The site on the glycine cleavage system H-like protein from Streptococcus posed a mixed chemical problem. A binder had to accommodate a surface rich in carboxylates, cover the hydrophobic side chains lying among them, and supply hydrogen-bond partners for exposed backbone.

Target sequence: MAKVANSLLITKEDNLYRISMTPELQDVLGNIAYIDFTEEDNIDVDDSLLNLESSKAVMELTSPLAGTIVSRNDEASANPDLLNQTDASKNWIVLLDNVDQAAFDALDNAKN

Starting antibody Fv: VH: QVQLQESGPGLVKPSQTLSLTCSFSGFRRSISSFILGWIRQPSGKGLEWLAYILPSDRKYYNPSLKSRLTISKDTSKNQVSLKITSVTAADTAVYFCARDINQRFAYWGQGTLVTVSS VL: DIQMTQSTSSLSASVGDRVTITCRASQRLSNFLAWYQQKPGKAVKLLIYYASELRSGVPSRFSGSGSGTDYTLTISSLQQEDFATYFCQQAVEIPPTFGQGTKLEIK

This is the structural model for those sequences.
């Protein structure tokens, strides 16, 4: 089940929620040069997930869901161009736990 | 309740430096994680972006004013500031601070009018 | 820089009317377009982002549509409190740029 919010893709994987880049966001950003993940694990709606700088833009990406970050795509900190890729194993941002299912269900469906 | 509050001198003489401060309250987090900016609006005119300051302290300026602008922040006071040097009548405007999320200005202050006049 | 154009500088309508405000960009935005409401003496309010996403707390009579270079803001049934100036903004690149605004006057 896939959702879209804040120009991000949200997918449920068992009891965890994966937040990833979308093609639309990647197109706007162009080549991503720097990323800086939040150090906070406990996230409310609209809390920052990461800040990034690209050839075209600067962007604070915020979470559409409250929850707890249990994993970050740390490889992308050293290699930000992973977030430019179409491969889902590369362009993910965080995994969240403790997400309210009703809040996830209320998000708009992705077109896939 | 989220509030952004601009503070400025009201009146500034030509060739002087205009200094503005914006105070942030009501957010759960410190401004240290925010992208913050300044926008101005001359009377009866459109909005003009002036500057961003990032959590990393990197700064971006409107190229048409770049040499005259300085943005800074004081995270311990939850404040962001802007200076504009060598002002002229063209700098007369309402000045807004804002928080940018995904390159859209999600939160704005009420604005403060600055008039540049002899 | 991306130029944003709102060809109509003012528009008059009555309470209950359906109102459409248009915005054109000098290049494709991939729906990274925001709409703002400005009332005299008040903070600017973000209404719509990503061309069609309604910000939480904004009345459902507001909607956004469009793609490519052409975007619209629609108020489905105009209310007294909707008297304001409306701006579009491209959210694609630095510098962020705004349309010159459309003032909505209620008869």
């Amino acid at each position: 089940m896939a959702k879209v919010a804040n120009s991000l893709l949200i997918t449920k994987e068992d009891n965890l929620y994966r937040i990833s880049m979308t093609p639309e966001l990647q197109d706007v950003l162009g080549n991503i040069a720097y990323i800086d993940f939040t150090e906070e694990d406990n996230i409310d709606v609209d809390d920052s997930l990461l800040n990034l700088e690209s050839s075209k833009a600067v962007m604070e990406l915020t979470s559409p869901l409250a929850g707890t970050i249990v994993s970050r795509n740390d490889e992308a900190s050293a290699n930000p161009d992973l977030l430019n890729q179409t491969d889902a194993s590369k362009n993910w941002i965080v995994l969240l736990d403790n997400v309210d299912q009703a809040a996830f269900d209320a998000l708009d469906n992705a077109k896939n | 309740q989220v509030q952004l509050q601009e503070s400025g001198p009201g009146l500034v003489k030509p060739s002087q430096t205009l200094s503005l401060t914006c105070s942030f309250s009501g957010f759960r987090r410190s401004i240290s994680s925010f992208i913050l900016g300044w926008i101005r609006q001359p009377s009866g005119k459109g909005l003009e972006w002036l500057a961003y300051i990032l959590p990393s302290d990197r700064k971006y300026y409107n190229p048409s004013l770049k040499s005259r602008l300085t943005i800074s922040k004081d995270t311990s006071k939850n404040q962001v500031s802007l200076k504009i040097t060598s002002v002229t009548a063209a700098d007369t405007a309402v000045y807004f601070c804002a928080r940018d999320i995904n390159q859209r200005f999600a939160y704005w202050g009420q604005g403060t009018l600055v008039t540049v006049s002899s | 820089d991306i130029q944003m154009t709102q060809s109509t500088s003012s528009l008059s309508a009555s309470v209950g009317d359906r109102v459409t405000i248009t915005c054109r960009a000098s290049q494709r935005l991939s729906n990274f377009l925001a709409w703002y409401q400005q009332k005299p003496g008040k903070a600017v309010k973000l209404l719509i982002y990503y061309a069609s996403e309604l910000r939480s707390g904004v009345p459902s009579r507001f909607s956004g549509s469009g793609s490519g270079t052409d975007y619209t803001l629609t108020i489905s049934s105009l209310q007294q409190e909707d008297f304001a100036t409306y701006f579009c903004q491209q959210a694609v690149e630095i510098p962020p740029t705004f349309g010159q605004g459309t003032k909505l006057e209620i008869k």

All structures and outcomes described here were computed, and none was measured. Numbering is sequential along each chain and follows no antibody scheme. Binder residues are marked heavy or light, and unmarked residues belong to the target.

In the starting model, heavy-chain arginines paired with E40, D44, D47, E53 and E60, while side chains from both binder chains surrounded V58. Each mutant was made from the current lead, initially this starting design.

## Mutant 1

Per the model, heavy I101V and heavy Q103G, both in CDR-H3, probably raised affinity. Valine kept the contact with T62, whereas glycine gave up the packing against A57 and M59 and a hydrogen bond to the V58 backbone. Between them, heavy N102 left M59 and gained hydrogen bonds to the backbone and side chain of T62. The trimmed loop may have settled better along the target strand. Both substitutions were carried forward.

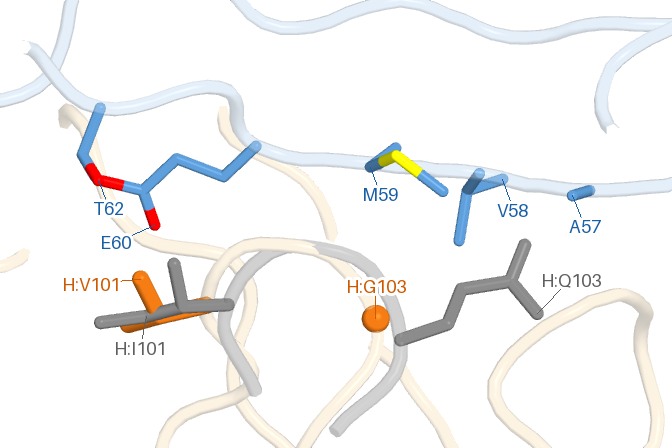
Heavy Q103G and I101V near target A57 to E60 and T62, with old side chains gray, new ones orange and target residues blue. The close-ups each come from a single predicted structure, whose polar contacts are dashed; a bond that most other predictions lack is treated as absent in the text.

## Mutant 2

The binder with heavy R99S and light F32S was a far weaker predicted hit than the current lead. The CDR-H3 arginine had formed a salt bridge with E60, and the CDR-L1 phenylalanine had rested against S7, L25 and V28. Serine offers neither the charge nor the bulk, but no reliable pose emerged and the effects could not be separated.

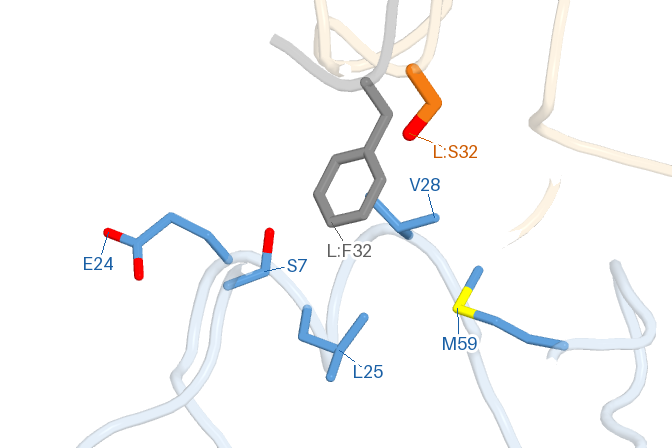
Light F32S with target S7, E24, L25, V28 and M59.

## Mutant 3

For light V92I with light E93D, in CDR-L3, binding was expected to be far weaker. The original residues had contacted V28 and K56, respectively, and the mutant could not be placed confidently on the target. Both changes were chemically conservative, which suggested that side-chain length mattered in this loop.

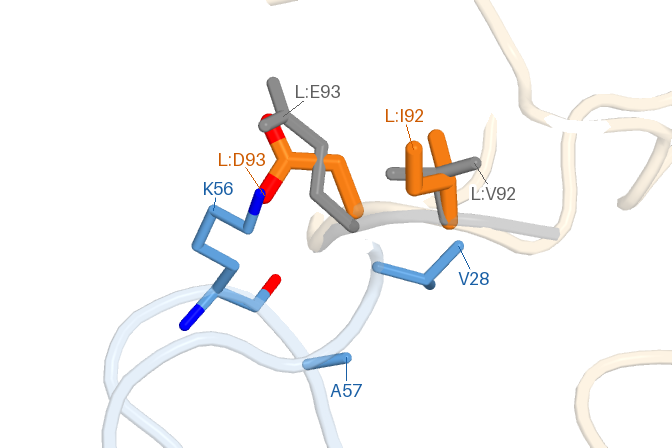
Light V92I and E93D with target V28, K56 and A57.

## Mutant 4

Heavy N102D with light I94R was judged detrimental to predicted binding. Aspartate preserved the CDR-H3 hydrogen bonds to E60 and T62. In CDR-L3, arginine kept the backbone bond to K56 but lost isoleucine's packing against V58. That loss, or the new negative charge near E60, could have been responsible.

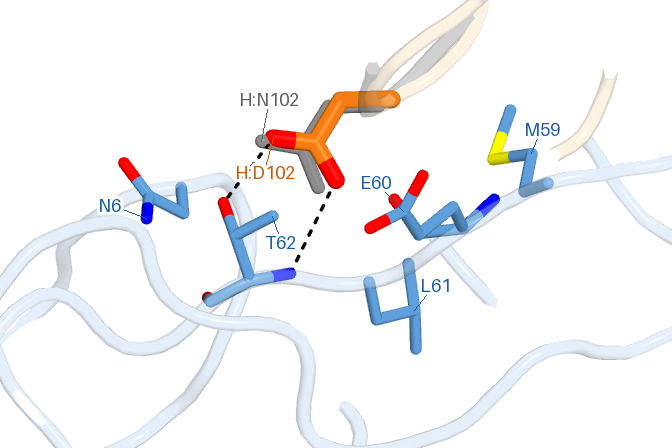
Heavy N102D with target N6 and M59 to T62.

## Mutant 5

With light L29E and light Y50F, the computed change in binding was a large increase. The CDR-L1 leucine had only grazed V28, and glutamate found no stable partner. In CDR-L2, phenylalanine stayed against N6 but lost tyrosine's contact with S7 and its hydrogen bonds to S7 and the N6 backbone. Elsewhere, heavy N102 reached N6 and heavy R58 left Y34. These contacts did not explain the gain. The mutant became the current lead.

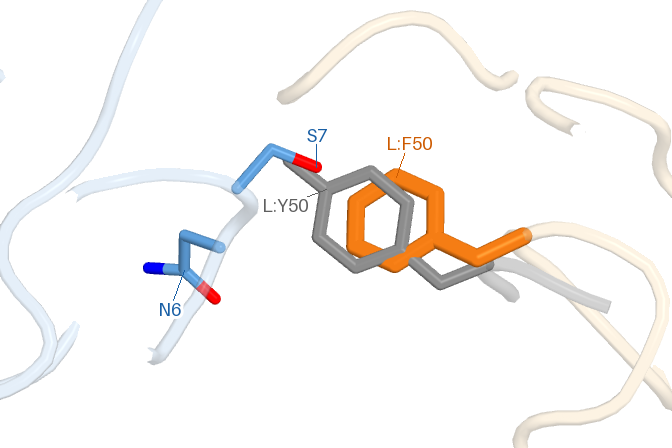
Light Y50F with target N6 and S7.

## Mutant 6

The predicted effect of heavy I35V was essentially null, and it was not retained. The shorter CDR-H1 residue kept its packing and backbone hydrogen bond with E60 but no longer reached V58 or M59. That extra reach appeared dispensable.

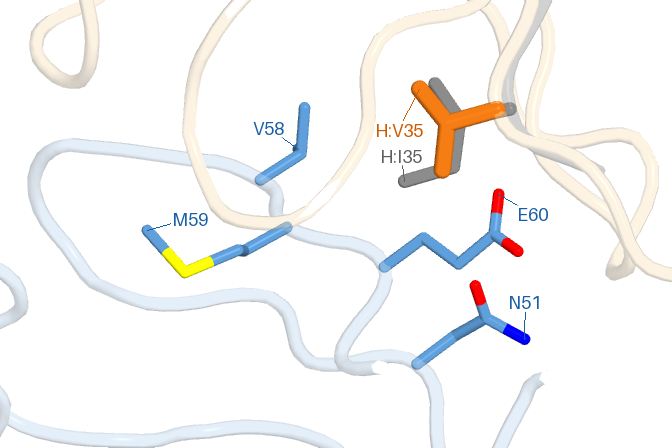
Heavy I35V with target N51, V58, M59 and E60.

## Mutant 7

Heavy R29E with light S30G probably left affinity unchanged, according to the model. The CDR-H1 arginine had formed salt bridges with E40 and D47 and bonded to the N42 backbone. Glutamate instead lay against S48 and the like-charged D47, bonding to the S48 backbone, while the CDR-L1 glycine largely withdrew from V28. Either the salt bridges contributed little or other changes offset their loss. The current lead stood.

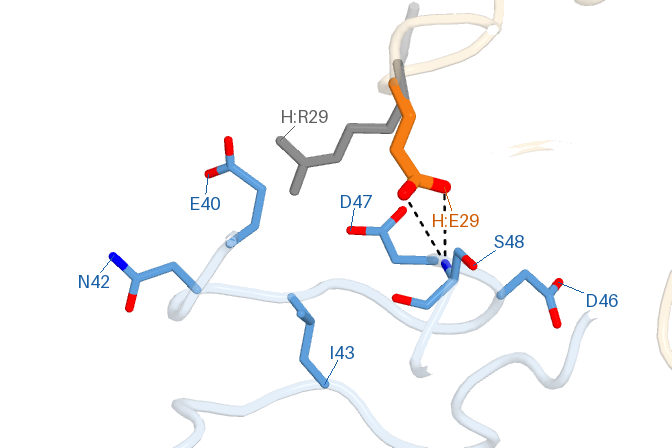
Heavy R29E with target E40, N42, D47 and S48.

## Mutant 8

Heavy R28D with heavy F34R, both in CDR-H1, gave a far weaker modelled hit. Heavy R28 had paired with D44 and D47 and bonded to the V45 backbone, whereas aspartate held no lasting contact. Heavy R34 turned a marginal contact with E60 into a salt bridge, but this did not rescue the pair. Charge reversal beside the acidic loop was a plausible cause.

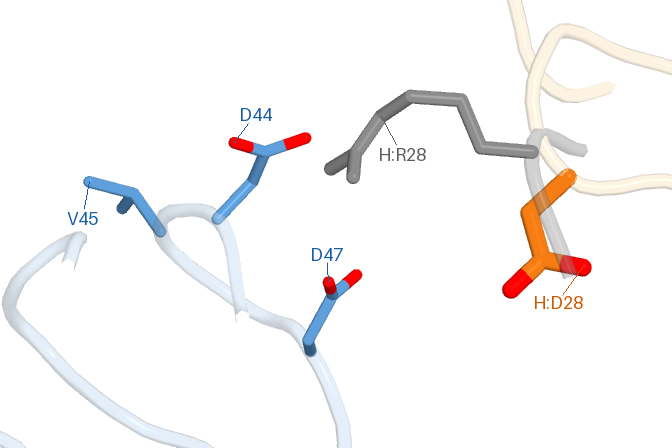
Heavy R28D with target D44, V45 and D47.

## Mutant 9

For heavy R28Y alone, binding was expected to be weaker than the current lead's. Tyrosine only brushed D44, losing the salt bridges and the bond to V45. This isolated the value of heavy R28 and suggested that the acidic loop needed a positive partner more than a bulky one.

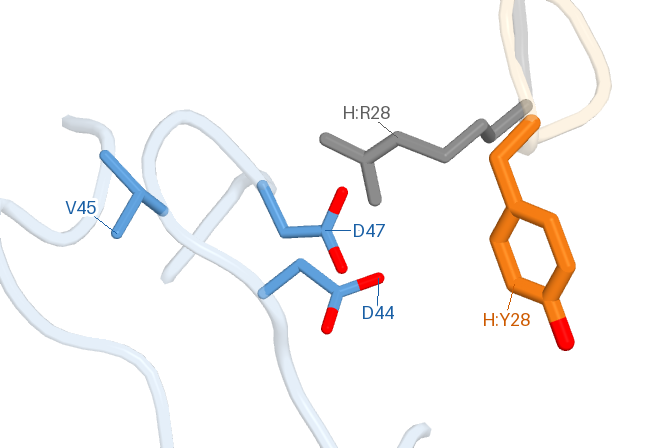
Heavy R28Y with target D44, V45 and D47.

## Mutant 10

The computed verdict on light V92L was strongly detrimental. Leucine contacted V28 just as valine had, and a like-charge approach between light E53 and target D108 disappeared, so the contacts did not account for the result. The position may have had little room for a longer side chain, consistent with mutant 3.

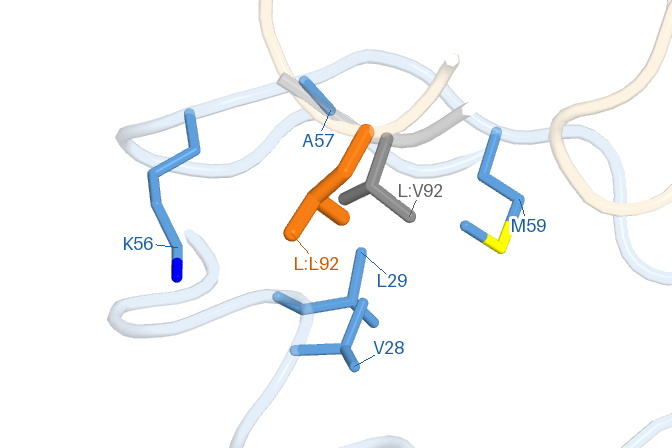
Light V92L with target V28, L29, K56, A57 and M59.

## Mutant 11

Light F50Y produced an increase in predicted binding and was carried forward. The restored tyrosine lay against N6, as phenylalanine had, without recovering its earlier hydrogen bonds. Heavy V101 shifted from T62 to E60, and light V92 loosened from V28, none of which clearly explained the improvement. The new lead differed from mutant 1 only by light L29E, which assigned the gain over that design to the glutamate, presumably through an indirect effect.

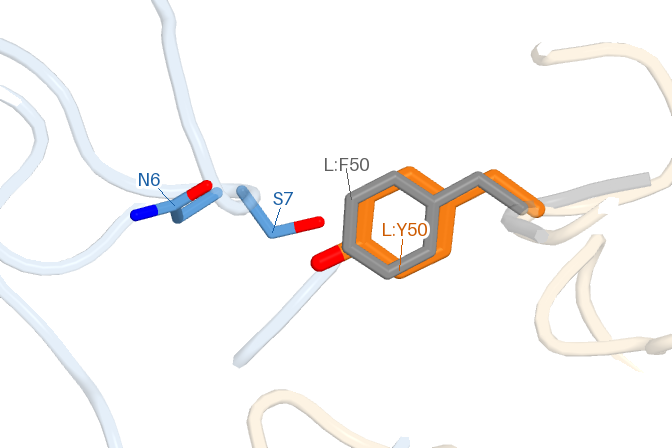
Light F50Y with target N6 and S7.

## Mutant 12

The modelled effect of heavy F34H with heavy I35P was highly unfavorable. Histidine gained a hydrogen bond to E60. Proline, which has no backbone NH, still touched E60 but lost the backbone bond to it, along with the packing against V58 and M59. Heavy Y52, heavy V101 and heavy N102 also lost packing. Since valine had been tolerated at heavy position 35, a disturbed backbone seemed a likelier cause than reduced size.

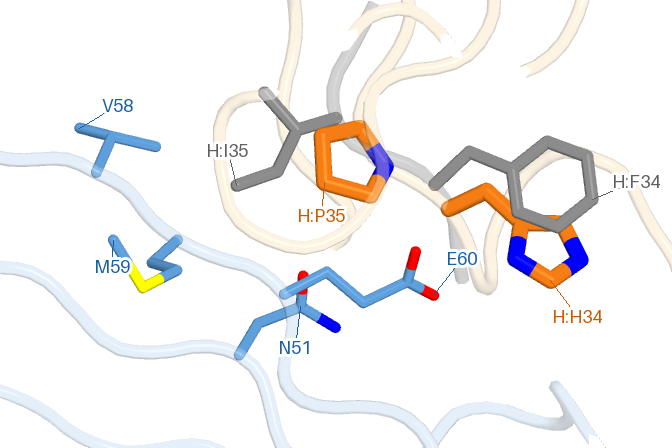
Heavy I35P and F34H with target N51, V58, M59 and E60.

## Mutant 13

Per the model, heavy S56N with heavy G103Y probably lowered affinity sharply. Both positions had made only marginal contact. The CDR-H2 asparagine now met Y34 and bonded to E53, while the CDR-H3 tyrosine lay against N6, S7 and M59. Light Y50 moved from N6 to E24, suggesting that the new ring crowded its neighbors despite the added contacts.

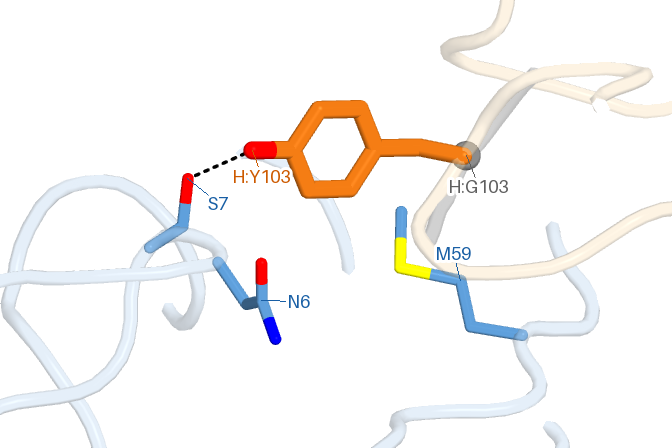
Heavy G103Y with target N6, S7 and M59.

## Mutant 14

The binder with heavy S33A was a comparable predicted hit and did not replace the current lead. This CDR-H1 position lost its backbone hydrogen bond to N51, and alanine only skimmed S48, N51 and E60. The bond appeared to add little.

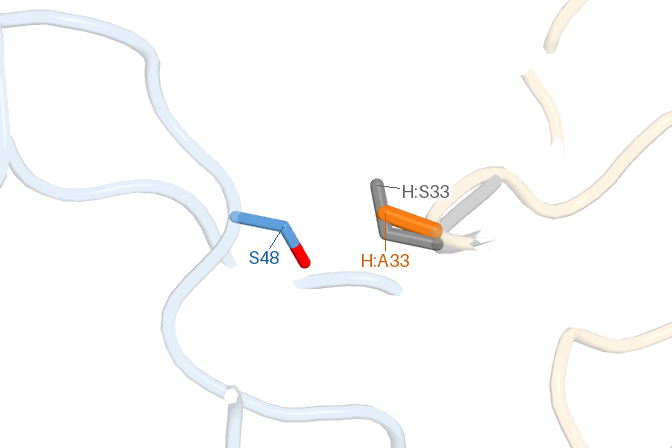
Heavy S33A with target S48.

## Mutant 15

For heavy N102Q, binding was expected to be far weaker. Glutamine retained the hydrogen bonds to E60 and T62, added a bond to the N6 backbone and reached L61, while heavy V101 lost its packing against E60. The contacts alone did not explain so large a drop, although the extra methylene may have strained a closely fitted loop.

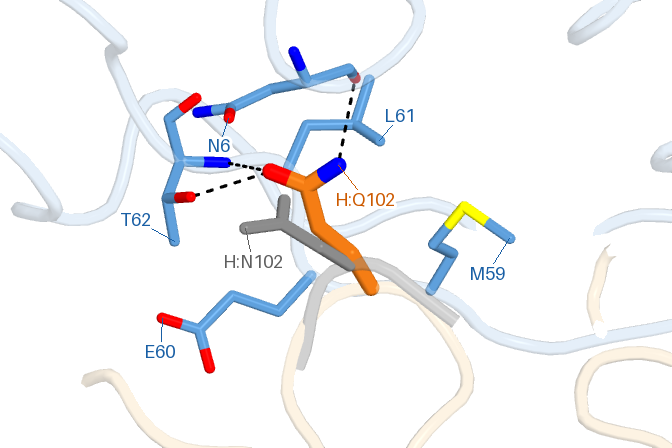
Heavy N102Q with target N6 and M59 to T62.

## Mutant 16

Heavy R58A was judged detrimental to computed binding. Truncating this CDR-H2 arginine removed its packing and salt bridge with E53. Heavy S56 picked up Y34 and a hydrogen bond to E53, and heavy V101 regained T62, but these apparently did not replace the charge pair.

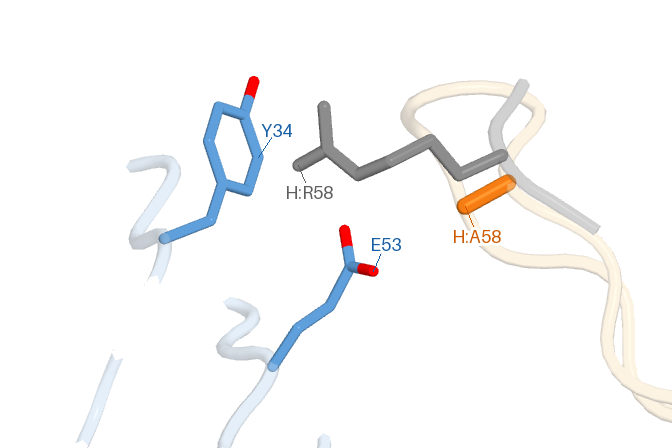
Heavy R58A with target Y34 and E53.

## Mutant 17

With heavy R99Y, the predicted change in binding was a large decrease. Tyrosine could not reproduce the salt bridge to E60, and no dependable pose was found. As in mutant 2, removing this arginine coincided with an uncertain complex, suggesting that it anchored CDR-H3.

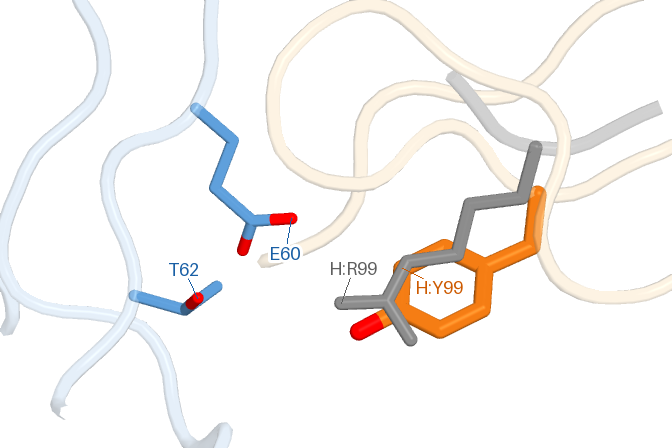
Heavy R99Y with target E60 and T62.

## Mutant 18

The predicted effect of heavy V101I with light V92I was unfavorable. The heavy-chain contact moved from E60 back to T62, and the light-chain isoleucine pressed against V28, which valine had only grazed. Neither substitution was isolated, but the result agreed with the earlier setbacks on enlarging light V92.

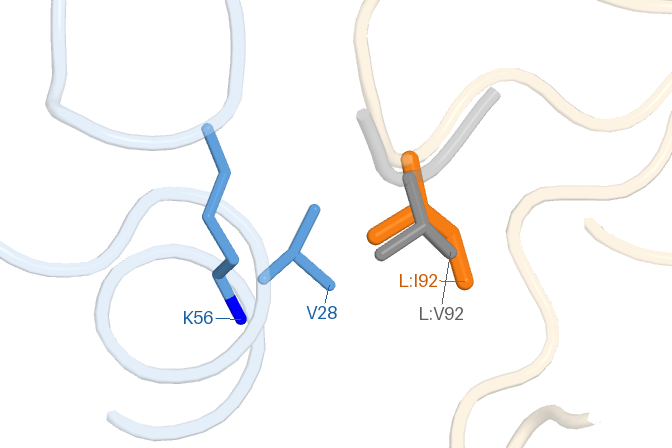
Light V92I with target V28 and K56.

## Final design and site preferences

Mutant 11 was the best design overall, carrying heavy I101V, heavy Q103G and light L29E. Its interface was modelled with confidence, and its predicted binding was far better than that of the start.

Final sequence: VH: QVQLQESGPGLVKPSQTLSLTCSFSGFRRSISSFILGWIRQPSGKGLEWLAYILPSDRKYYNPSLKSRLTISKDTSKNQVSLKITSVTAADTAVYFCARDVNGRFAYWGQGTLVTVSS VL: DIQMTQSTSSLSASVGDRVTITCRASQRESNFLAWYQQKPGKAVKLLIYYASELRSGVPSRFSGSGSGTDYTLTISSLQQEDFATYFCQQAVEIPPTFGQGTKLEIK

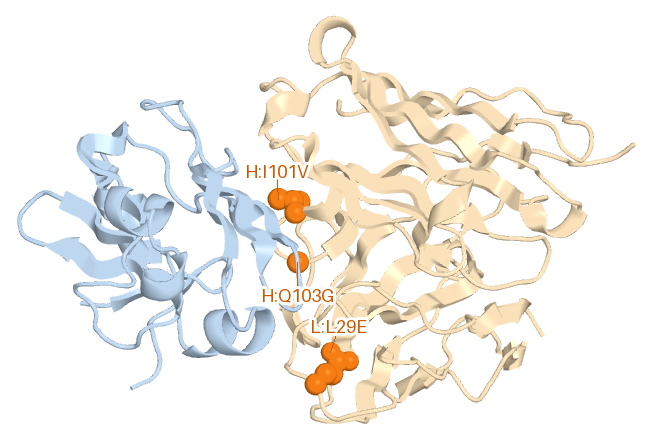
The final complex, with the target pale blue, the binder pale orange and side chains that differ from the start as orange spheres.

The predictions favored arginine at specific acidic sites: heavy R99 against E60, heavy R28 against D44 and D47, and heavy R58 against E53. Heavy R29 appeared less critical. Along the target strand, they favored a compact CDR-H3, with heavy V101 and heavy G103 flanking an asparagine bonded to E60 and T62, and either isoleucine or valine at heavy position 35. The best design also kept V58 covered by hydrophobic and aromatic residues, including heavy Y52, heavy L54, heavy Y60 and light I94. On the light chain, the predictions preferred tyrosine at position 50, valine at 92 and glutamate at 29, the last without a steady target contact.

The changes to avoid were removal of the anchoring arginines, lengthening of heavy N102 or light V92 and, on the evidence of paired substitutions only, proline at heavy position 35 or a bulky ring at heavy position 103. Additional contacts did not by themselves improve predicted binding, which seemed to depend more on well-placed charges and closely matched side-chain size.